# Redesigning a minibinder against peptidyl-tRNA hydrolase

The target was peptidyl-tRNA hydrolase: MVLVTRADLKLSKGKLAAQCGHAVMECALRAKKESPRELDRYRREGARKIVCKAADEEALRKILAHAKSAGVIAYLVKDAGHTEIPPGTVTVVGLGPGPRGEIDKITGHLQLMG

The starting binder was: GVKVIVNVNGEEKVFNPSDEEEEYFLNEFKEDFKNYTDDDFELLYEVLAGGEVSEDGEVIVKSVEENDPELAAYLALLGYVALMELRRRRRRAQ

The predicted pose of the binder on its target:
Amino acid sequence: MVLVTRADLKLSKGKLAAQCGHAVMECALRAKKESPRELDRYRREGARKIVCKAADEEALRKILAHAKSAGVIAYLVKDAGHTEIPPGTVTVVGLGPGPRGEIDKITGHLQLMG
Amino acid sequence: GVKVIVNVNGEEKVFNPSDEEEEYFLNEFKEDFKNYTDDDFELLYEVLAGGEVSEDGEVIVKSVEENDPELAAYLALLGYVALMELRRRRRRAQ
């Protein structure tokens, strides 16, 4: 599973983790319904998560569109707007679980976070 | 509070999230949790934490190749929060 964050946002670590948590949970629940064998493999392999950066919201939306056209599970997280940033701000895109090769085609050029 | 142990490429890192951080995740996900089944909670705990919770509330994350150990620790804390919510529901149903 890959989590794509925005390089142009400065979120506290707790806030970023909450946004990533929403992405992980929604992608996993979708895989439970749509790709249960792929989910089972992901769980057996250690439920690995990789965090990347993209430039801005437009980049996240392009990644989402690419994932949808490729048949890769993806979820766009919008912040509820309690603190730090305006309500409805796009923060994170989660991709997968799914075939690593297909996910890498979408995100393999992105800079790793950390 | 809870103690989170993240093992990254054979290096063990220890995080001690505050009670305020745990409560923040409870509040942030409270509405999502309302819609989840017991099986959903069990899945999400496994995917978020990737490890086991000991009897004394330690969360042990399996060795994973994650590129951000602090984020991994916070996601494991979220997994612990989900597990505790499941346990609270099971007590109330008894």

All structures and shifts in binding described here were computed, and none was checked by experiment.

1. The first step changed binder aspartate 40 to serine and glutamate 70 to glutamine. Asp40 had touched target Leu29 and formed a salt bridge with Lys32, while Glu70 lay against target Lys13. The result scored level with the starting design, which remained the reference, the best design so far and the base for the next step. Ser40 lost the bridge and Gln70 kept its contact, suggesting that neither charge was essential.

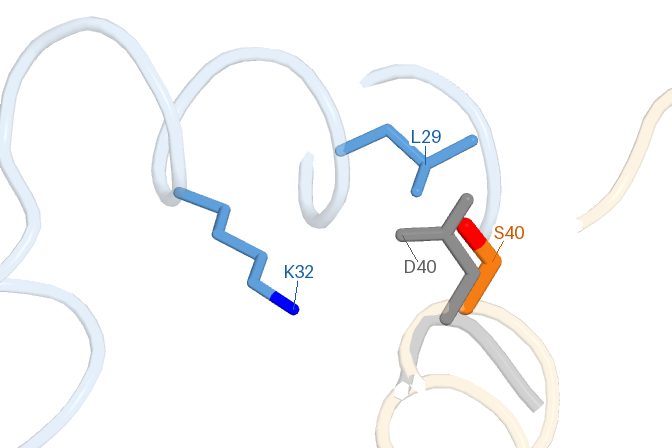
Aspartate 40 to serine beside target Leu29 and Lys32, with the old side chain gray, the new one orange and target residues blue. Each close-up shows one of several predicted models, with close polar atoms joined by dashes; the discussion ignores those that don't recur across predictions.

2. Next came proline 17 to phenylalanine and tyrosine 74 to leucine. Pro17 had no lasting target contact, and Tyr74 rested on target Lys13 and Ala17. This design was predicted to bind more tightly and became the reference. Leu74 kept the same partners and Phe17 gained none, so the contacts explained neither the gain nor which change produced it.

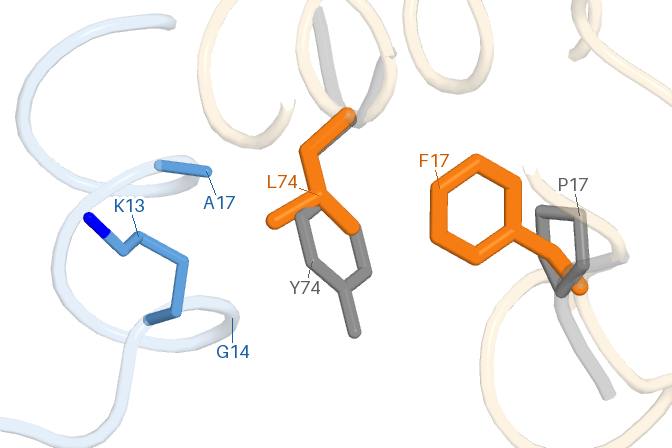
Tyrosine 74 to leucine and proline 17 to phenylalanine, with target Lys13, Gly14 and Ala17.

3. In the binder's second helix, leucine 44 went to valine and glutamate 46 to tyrosine. Leu44 had touched target Met25 and Leu29, and Glu46 had paired with target Arg43. Predicted binding hardly moved. Both replacements kept those neighbors, and the lost salt bridge seemed dispensable, or was offset by new packing nearby.

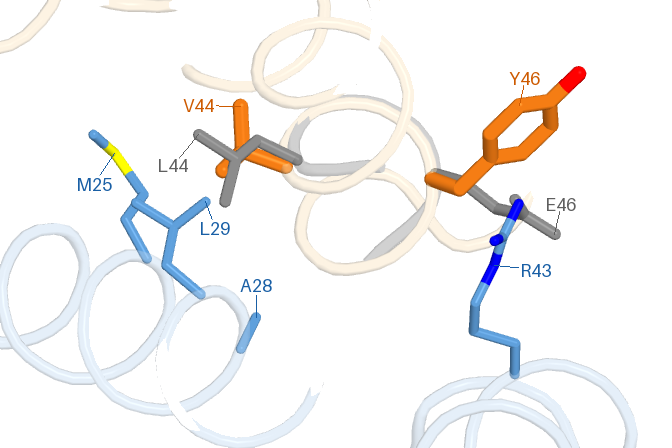
Leucine 44 to valine and glutamate 46 to tyrosine, with target Met25, Leu29 and Arg43.

4. This step combined aspartate 40 to tyrosine, glutamate 65 to lysine and leucine 71 to arginine. The acids had bridged to target Lys32 and Arg48 respectively, and Leu71 had touched target Ala17 and Val51. The combination was expected to hurt. Both bridges disappeared, Lys65 sat near the positive target Arg48, and Arg71 left Ala17 and bonded to the backbone of target Met113. Repulsion and a charge on a nonpolar patch were both plausible costs.

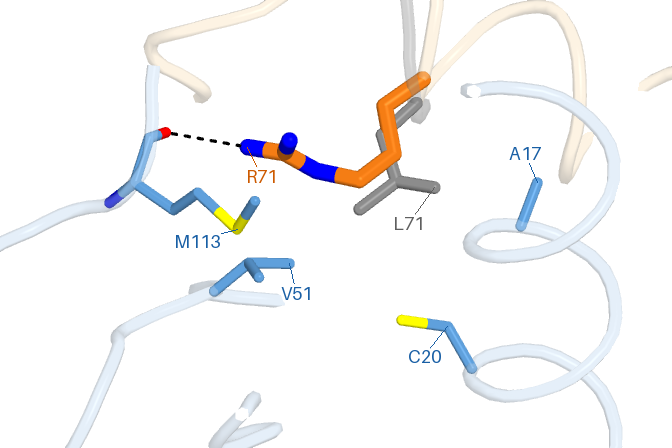
Leucine 71 to arginine, with target Ala17, Val51 and Met113.

5. Phenylalanine 29 to tyrosine was paired with valine 47 to tyrosine. Phe29 had covered target Ala18, Gly21, His22 and Met25, while Val47 touched target Ala28 and bonded through its backbone to Lys49. The design scored far below the reference. Yet both tyrosines made new hydrogen bonds to the target backbone, and Tyr47 reached target Leu39, Tyr42 and Arg43. Perhaps one or both sites were too snug for a larger, more polar group.

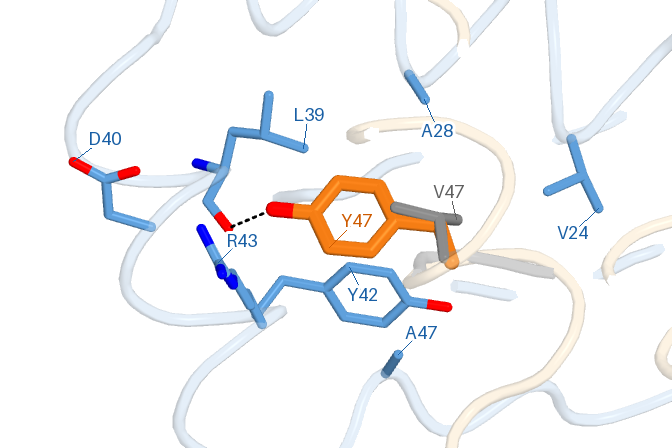
Valine 47 to tyrosine, with target Ala28, Leu39, Tyr42 and Arg43.

6. Leucine 44 went to isoleucine and asparagine 67 to aspartate. Leu44 had rested on target Met25 and Leu29, and Asn67 had hydrogen-bonded to the target backbone at Val51 and Met113. The model saw little difference. Ile44 kept only Met25 and Asp67 lost both bonds, which suggested that these were expendable, though packing gained by binder Phe33 and Leu75 may have compensated.

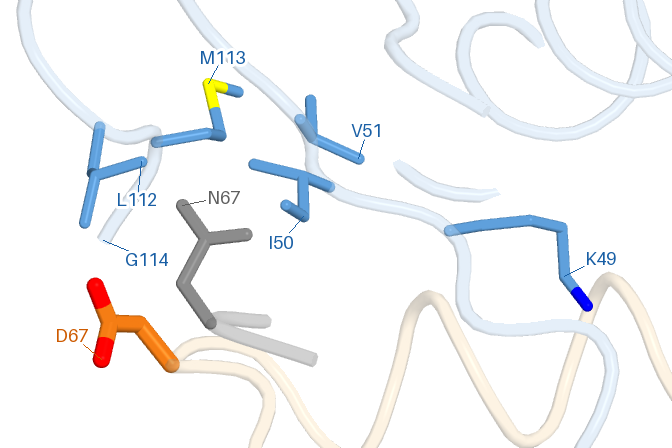
Asparagine 67 to aspartate, with target Val51, Met113 and Gly114.

7. Two loop changes followed, tyrosine 36 to histidine and glutamate 65 to valine. Tyr36 had lain across target Met25 and Leu29, and Glu65 had paired with target Arg48. By the model, this variant was less likely to bind. His36 lost Met25, and Val65 traded the salt bridge for contact with target Lys49. The missing charge or thinner cover over Met25 and Leu29 could have been responsible.

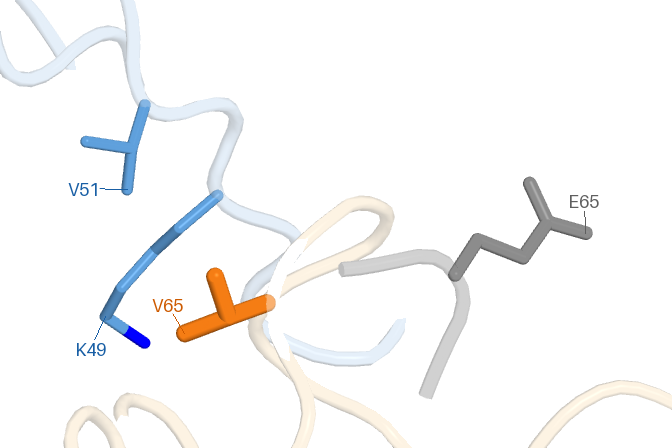
Glutamate 65 to valine near target Lys49 and Val51, with the old binder laid onto the new pose.

8. Here glutamate 28 went to proline, glutamate 46 to phenylalanine and serine 63 to alanine. On the target, Glu28 had touched Ala18 and hydrogen-bonded to His22, Glu46 had bridged to Arg43, and Ser63 had grazed Gly46 and Arg48. Weaker binding was predicted. The hydrogen bond and bridge vanished, and Ala63 made no lasting contact. Pro28 was a natural suspect, since proline also interrupts a helix's own hydrogen bonding.

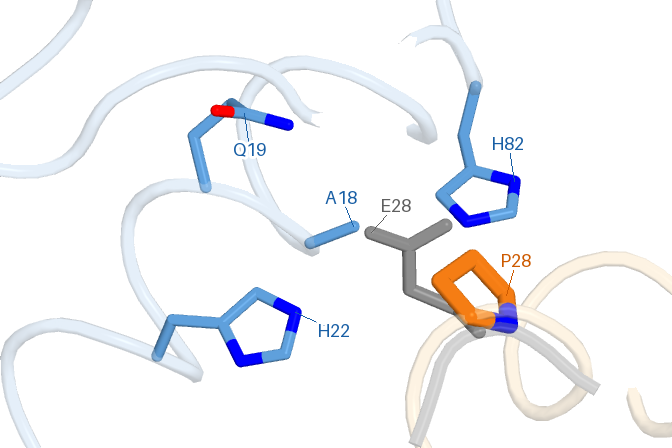
Glutamate 28 to proline, with target Ala18, His22 and His82.

9. Glutamate 46 to phenylalanine returned, now with tyrosine 36 to leucine. Glu46 had paired with target Arg43, and Tyr36 had covered target Met25 and Leu29. The design scored alongside the reference. Phe46 still leaned on Arg43, while Leu36 only brushed Leu29. Both positions seemed forgiving, which pointed away from Phe46 as the cause in step 8.

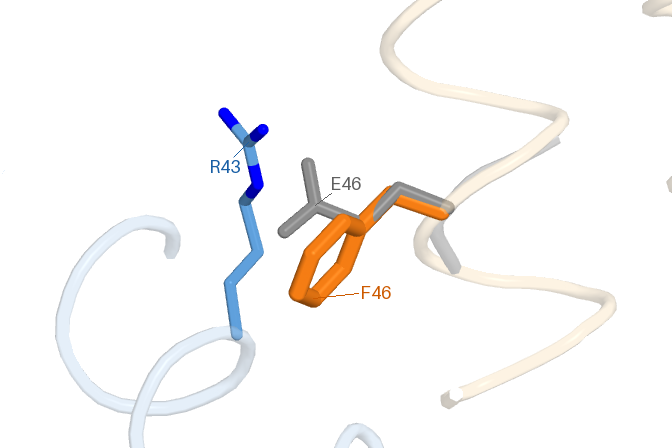
Glutamate 46 to phenylalanine, beside target Arg43.

10. Glutamate 46 to phenylalanine was then joined by leucine 71 to valine and leucine 75 to isoleucine. On the target, Glu46 had met Arg43, Leu71 had met Ala17 and Val51, and Leu75 had met Cys20 and Lys49. The set was expected neither to help nor to hurt. Val71 exchanged Val51 for target Lys13, and Ile75 added Ala17. This patch apparently accepted other modest aliphatic side chains.

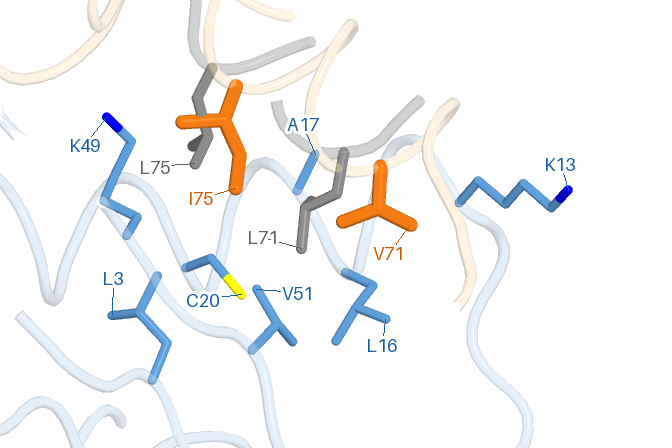
Leucine 75 to isoleucine and leucine 71 to valine, with target Lys13, Ala17, Cys20 and Val51.

11. Aspartate 68 went to glutamine and glutamate 70 to tryptophan. Both had contacted target Lys13, Asp68 through a salt bridge. Predicted binding stayed about the same. Gln68 bonded to the backbone of target Met113, and Trp70 spanned Lys13 and Met113, so the new contacts may simply have balanced the lost bridge.

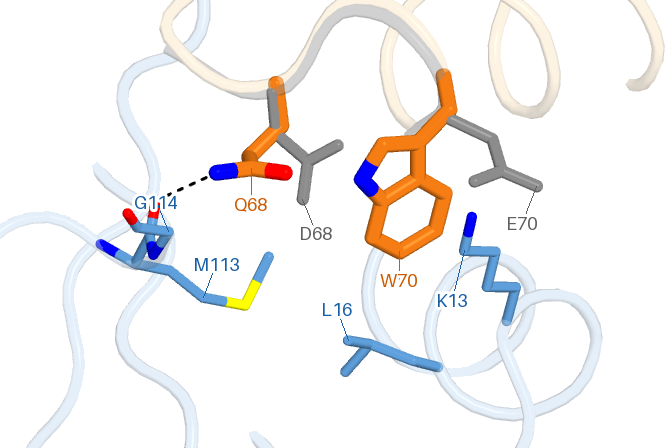
Aspartate 68 to glutamine and glutamate 70 to tryptophan, with target Lys13 and Met113.

12. This step took tyrosine 36 to tryptophan, leucine 44 to isoleucine and leucine 71 to tryptophan. The first two had shared target Met25 and Leu29, and Leu71 had sat on target Ala17 and Val51. The variant scored below the reference. All three kept their partners and Trp71 added target Leu16 and Cys20, but binder Val47, Glu65 and Asn67 lost contacts. Since Ile44 had been tolerated in step 6, a bulky ring may have shifted the fit.

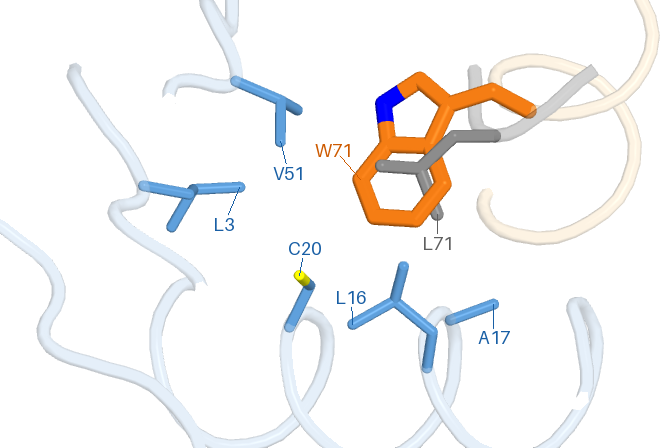
Leucine 71 to tryptophan, with target Leu16, Ala17, Cys20 and Val51.

13. Phenylalanine 25 to isoleucine came with glutamate 28 to leucine and asparagine 67 to glutamate. Phe25 had covered target Ala17 and Ala18, Glu28 had bonded to target His22, and Asn67 to the target backbone. The design was predicted to bind much more weakly. Ile25 merely grazed target Gly14, and Leu28 and Glu67 lost the hydrogen bonds. Because step 6 had shed Asn67's bonds harmlessly, the losses in the binder's first helix seemed the likelier cause.

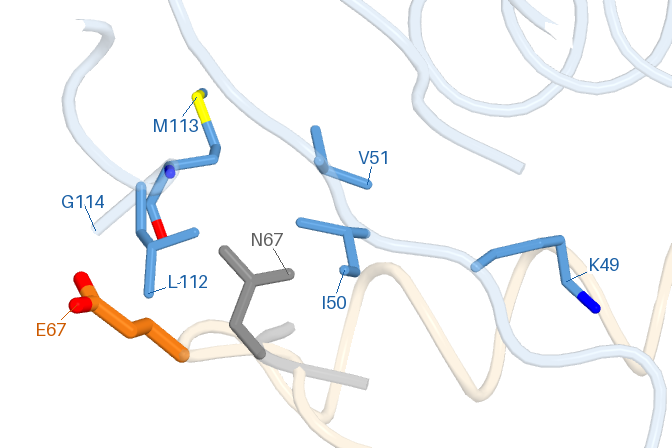
Asparagine 67 to glutamate, with target Val51, Leu112 and Met113.

14. Aspartate 32 went to tryptophan, leucine 43 to proline and glutamate 46 to glutamine. On the target, Asp32 had bonded to His22, Leu43 had nestled among Ala28, Lys32, Leu39 and Arg43, and Glu46 had paired with Arg43. These changes were expected to hurt. Pro43 kept only Lys32, and Trp32 settled on target Gly21, His22 and Met25 as binder Phe29 lost most of its contacts. Displacing Phe29 or disturbing the second helix could each have been costly.

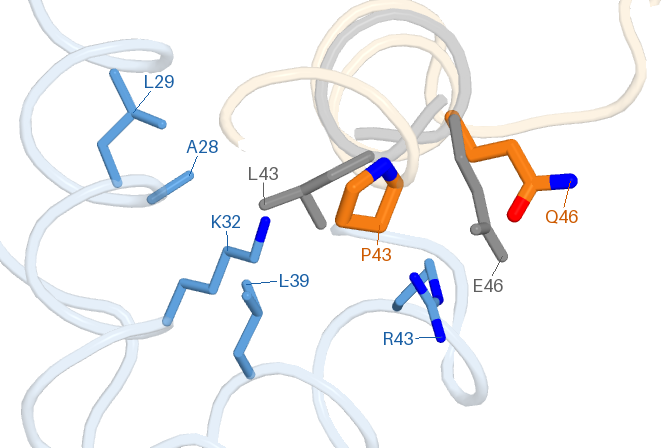
Leucine 43 to proline and glutamate 46 to glutamine, with target Ala28, Lys32, Leu39 and Arg43.

15. Then came glutamate 28 to lysine, aspartate 32 to methionine and glutamate 46 to tyrosine. The first two had hydrogen-bonded to target His22, and the third had bridged to target Arg43. The model judged this design far less likely to bind. Both His22 bonds were gone, and binder Phe29 again slipped off target Ala18, Gly21 and His22. Tyr46 had been tolerated in step 3, so suspicion fell on the other two changes.

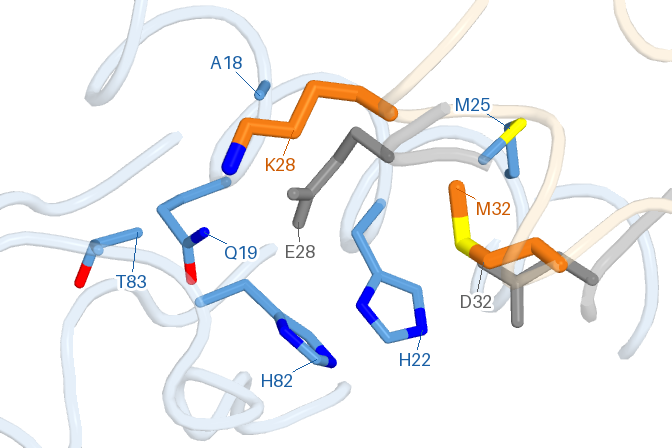
Glutamate 28 to lysine and aspartate 32 to methionine, with target Ala18, His22, Met25 and His82.

16. In the binder's third helix, leucine 71 went to lysine and leucine 75 to tryptophan. Leu71 had touched target Ala17 and Val51, and Leu75 target Cys20 and Lys49. The pair scored below the reference. Lys71 only skimmed Val51, Trp75 added target Leu3 and Ala17, and binder Asn67 lost its bonds to the target backbone. Charge or bulk again seemed a poor match for this patch.

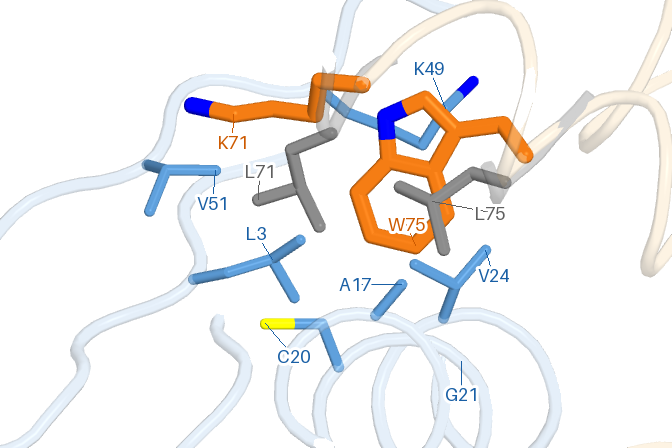
Leucine 75 to tryptophan and leucine 71 to lysine, with target Leu3, Ala17, Cys20 and Val51.

17. Serine 54 went to threonine, glutamate 66 to threonine and alanine 82 to valine. Only Glu66 had made lasting contact, in a salt bridge with target Lys49. Tighter binding was predicted, and this design became the reference. Thr66 hydrogen-bonded to the backbone of Lys49, and binder Glu65 gained a backbone-to-backbone bond with the same residue. Pairing along that target strand was a plausible reason, although the other two changes could have contributed.

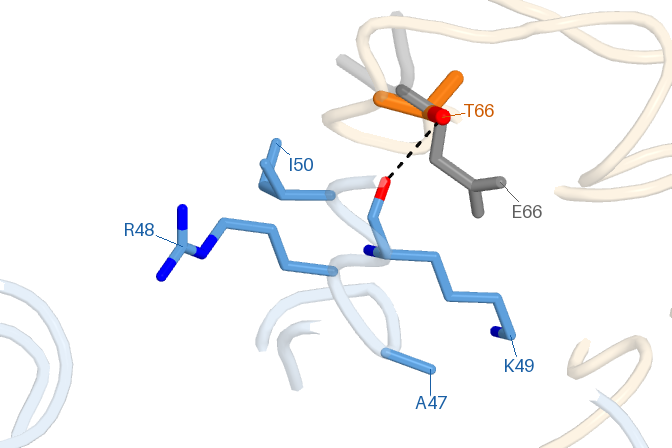
Glutamate 66 to threonine, with target Arg48, Lys49 and Ile50.

18. On that reference, tyrosine 24 went to phenylalanine, tyrosine 45 to phenylalanine and valine 47 to isoleucine. Tyr24 had touched target Lys15 and bonded to the backbone of His82, Val47 had touched target Ala28, and Tyr45 had no regular target partner. The design was predicted to bind more weakly. Phe24 lost contact, Ile47 moved to target Val24 and Tyr42, and binder Thr66 lost its bond as the loop formed others. The rearranged interface may have fitted less well.

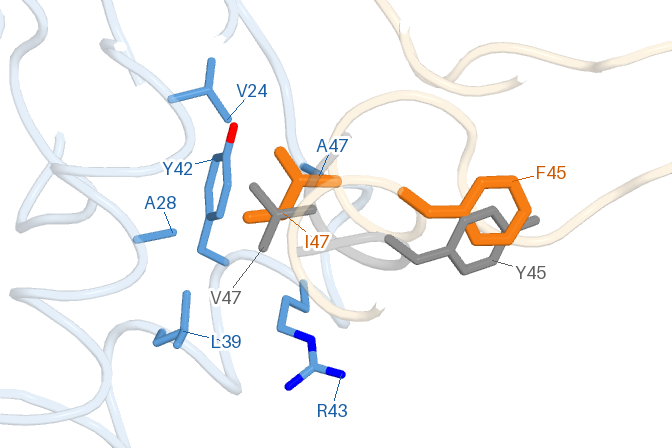
Valine 47 to isoleucine and tyrosine 45 to phenylalanine, with target Val24, Ala28 and Tyr42.

19. Tyrosine 24 to phenylalanine and valine 47 to isoleucine were repeated alongside glutamate 20 to lysine. Tyr24 had engaged target Lys15 and His82, Val47 target Ala28 and Lys49, and Glu20 no steady target partner. This version scored level with the reference, which stood. Phe24 now lay on target Gly14, Lys15 and Ala18, and Ile47 on target Tyr42. The shared changes were therefore tolerable here, hinting that Phe45 had hurt before or that Lys20 compensated now.

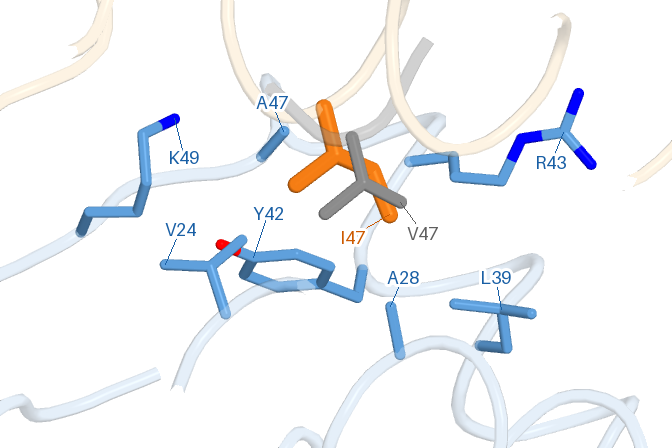
Valine 47 to isoleucine, with target Ala28, Tyr42 and Lys49.

The best design overall came from step 17 and carried Phe17, Thr54, Thr66, Leu74 and Val82. Its interface was modelled with confidence, and it was predicted to bind more tightly than the start. Its sequence was: GVKVIVNVNGEEKVFNFSDEEEEYFLNEFKEDFKNYTDDDFELLYEVLAGGEVTEDGEVIVKSVETNDPELAALLALLGYVVLMELRRRRRRAQ

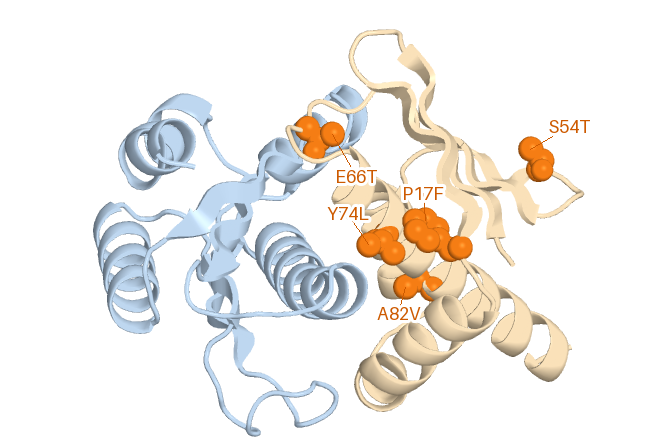
The whole final complex, with the target pale blue, the binder pale orange and side chains that differ from the start as orange spheres.

Because changes always came in groups, the lessons for single positions remained inferences. The predictions favored a binder that covered the target helix from Lys13 to Lys32 with well-fitted nonpolar side chains. Binder Phe25 and Phe29 supplied flat rings over its small alanines and glycine, while the acids Glu28 and Asp32 bonded to target His22. Every step that altered one of these four scored lower. The model also favored aliphatic residues of modest size at binder positions 43, 44, 47, 71 and 75.

Along the target strand around Lys49, the preferred binder loop kept an acid at 65 and had threonine at 66, both bonding to the target backbone. Binder positions 36, 40, 46, 67, 68 and 70 each tolerated at least one replacement, and several salt bridges appeared optional. The predictions went against proline in the contacting helices, charge or a large ring at 71 and added bulk at 75, tyrosines at 29 and 47 together, and large side chains at 32 that seemed to displace Phe29.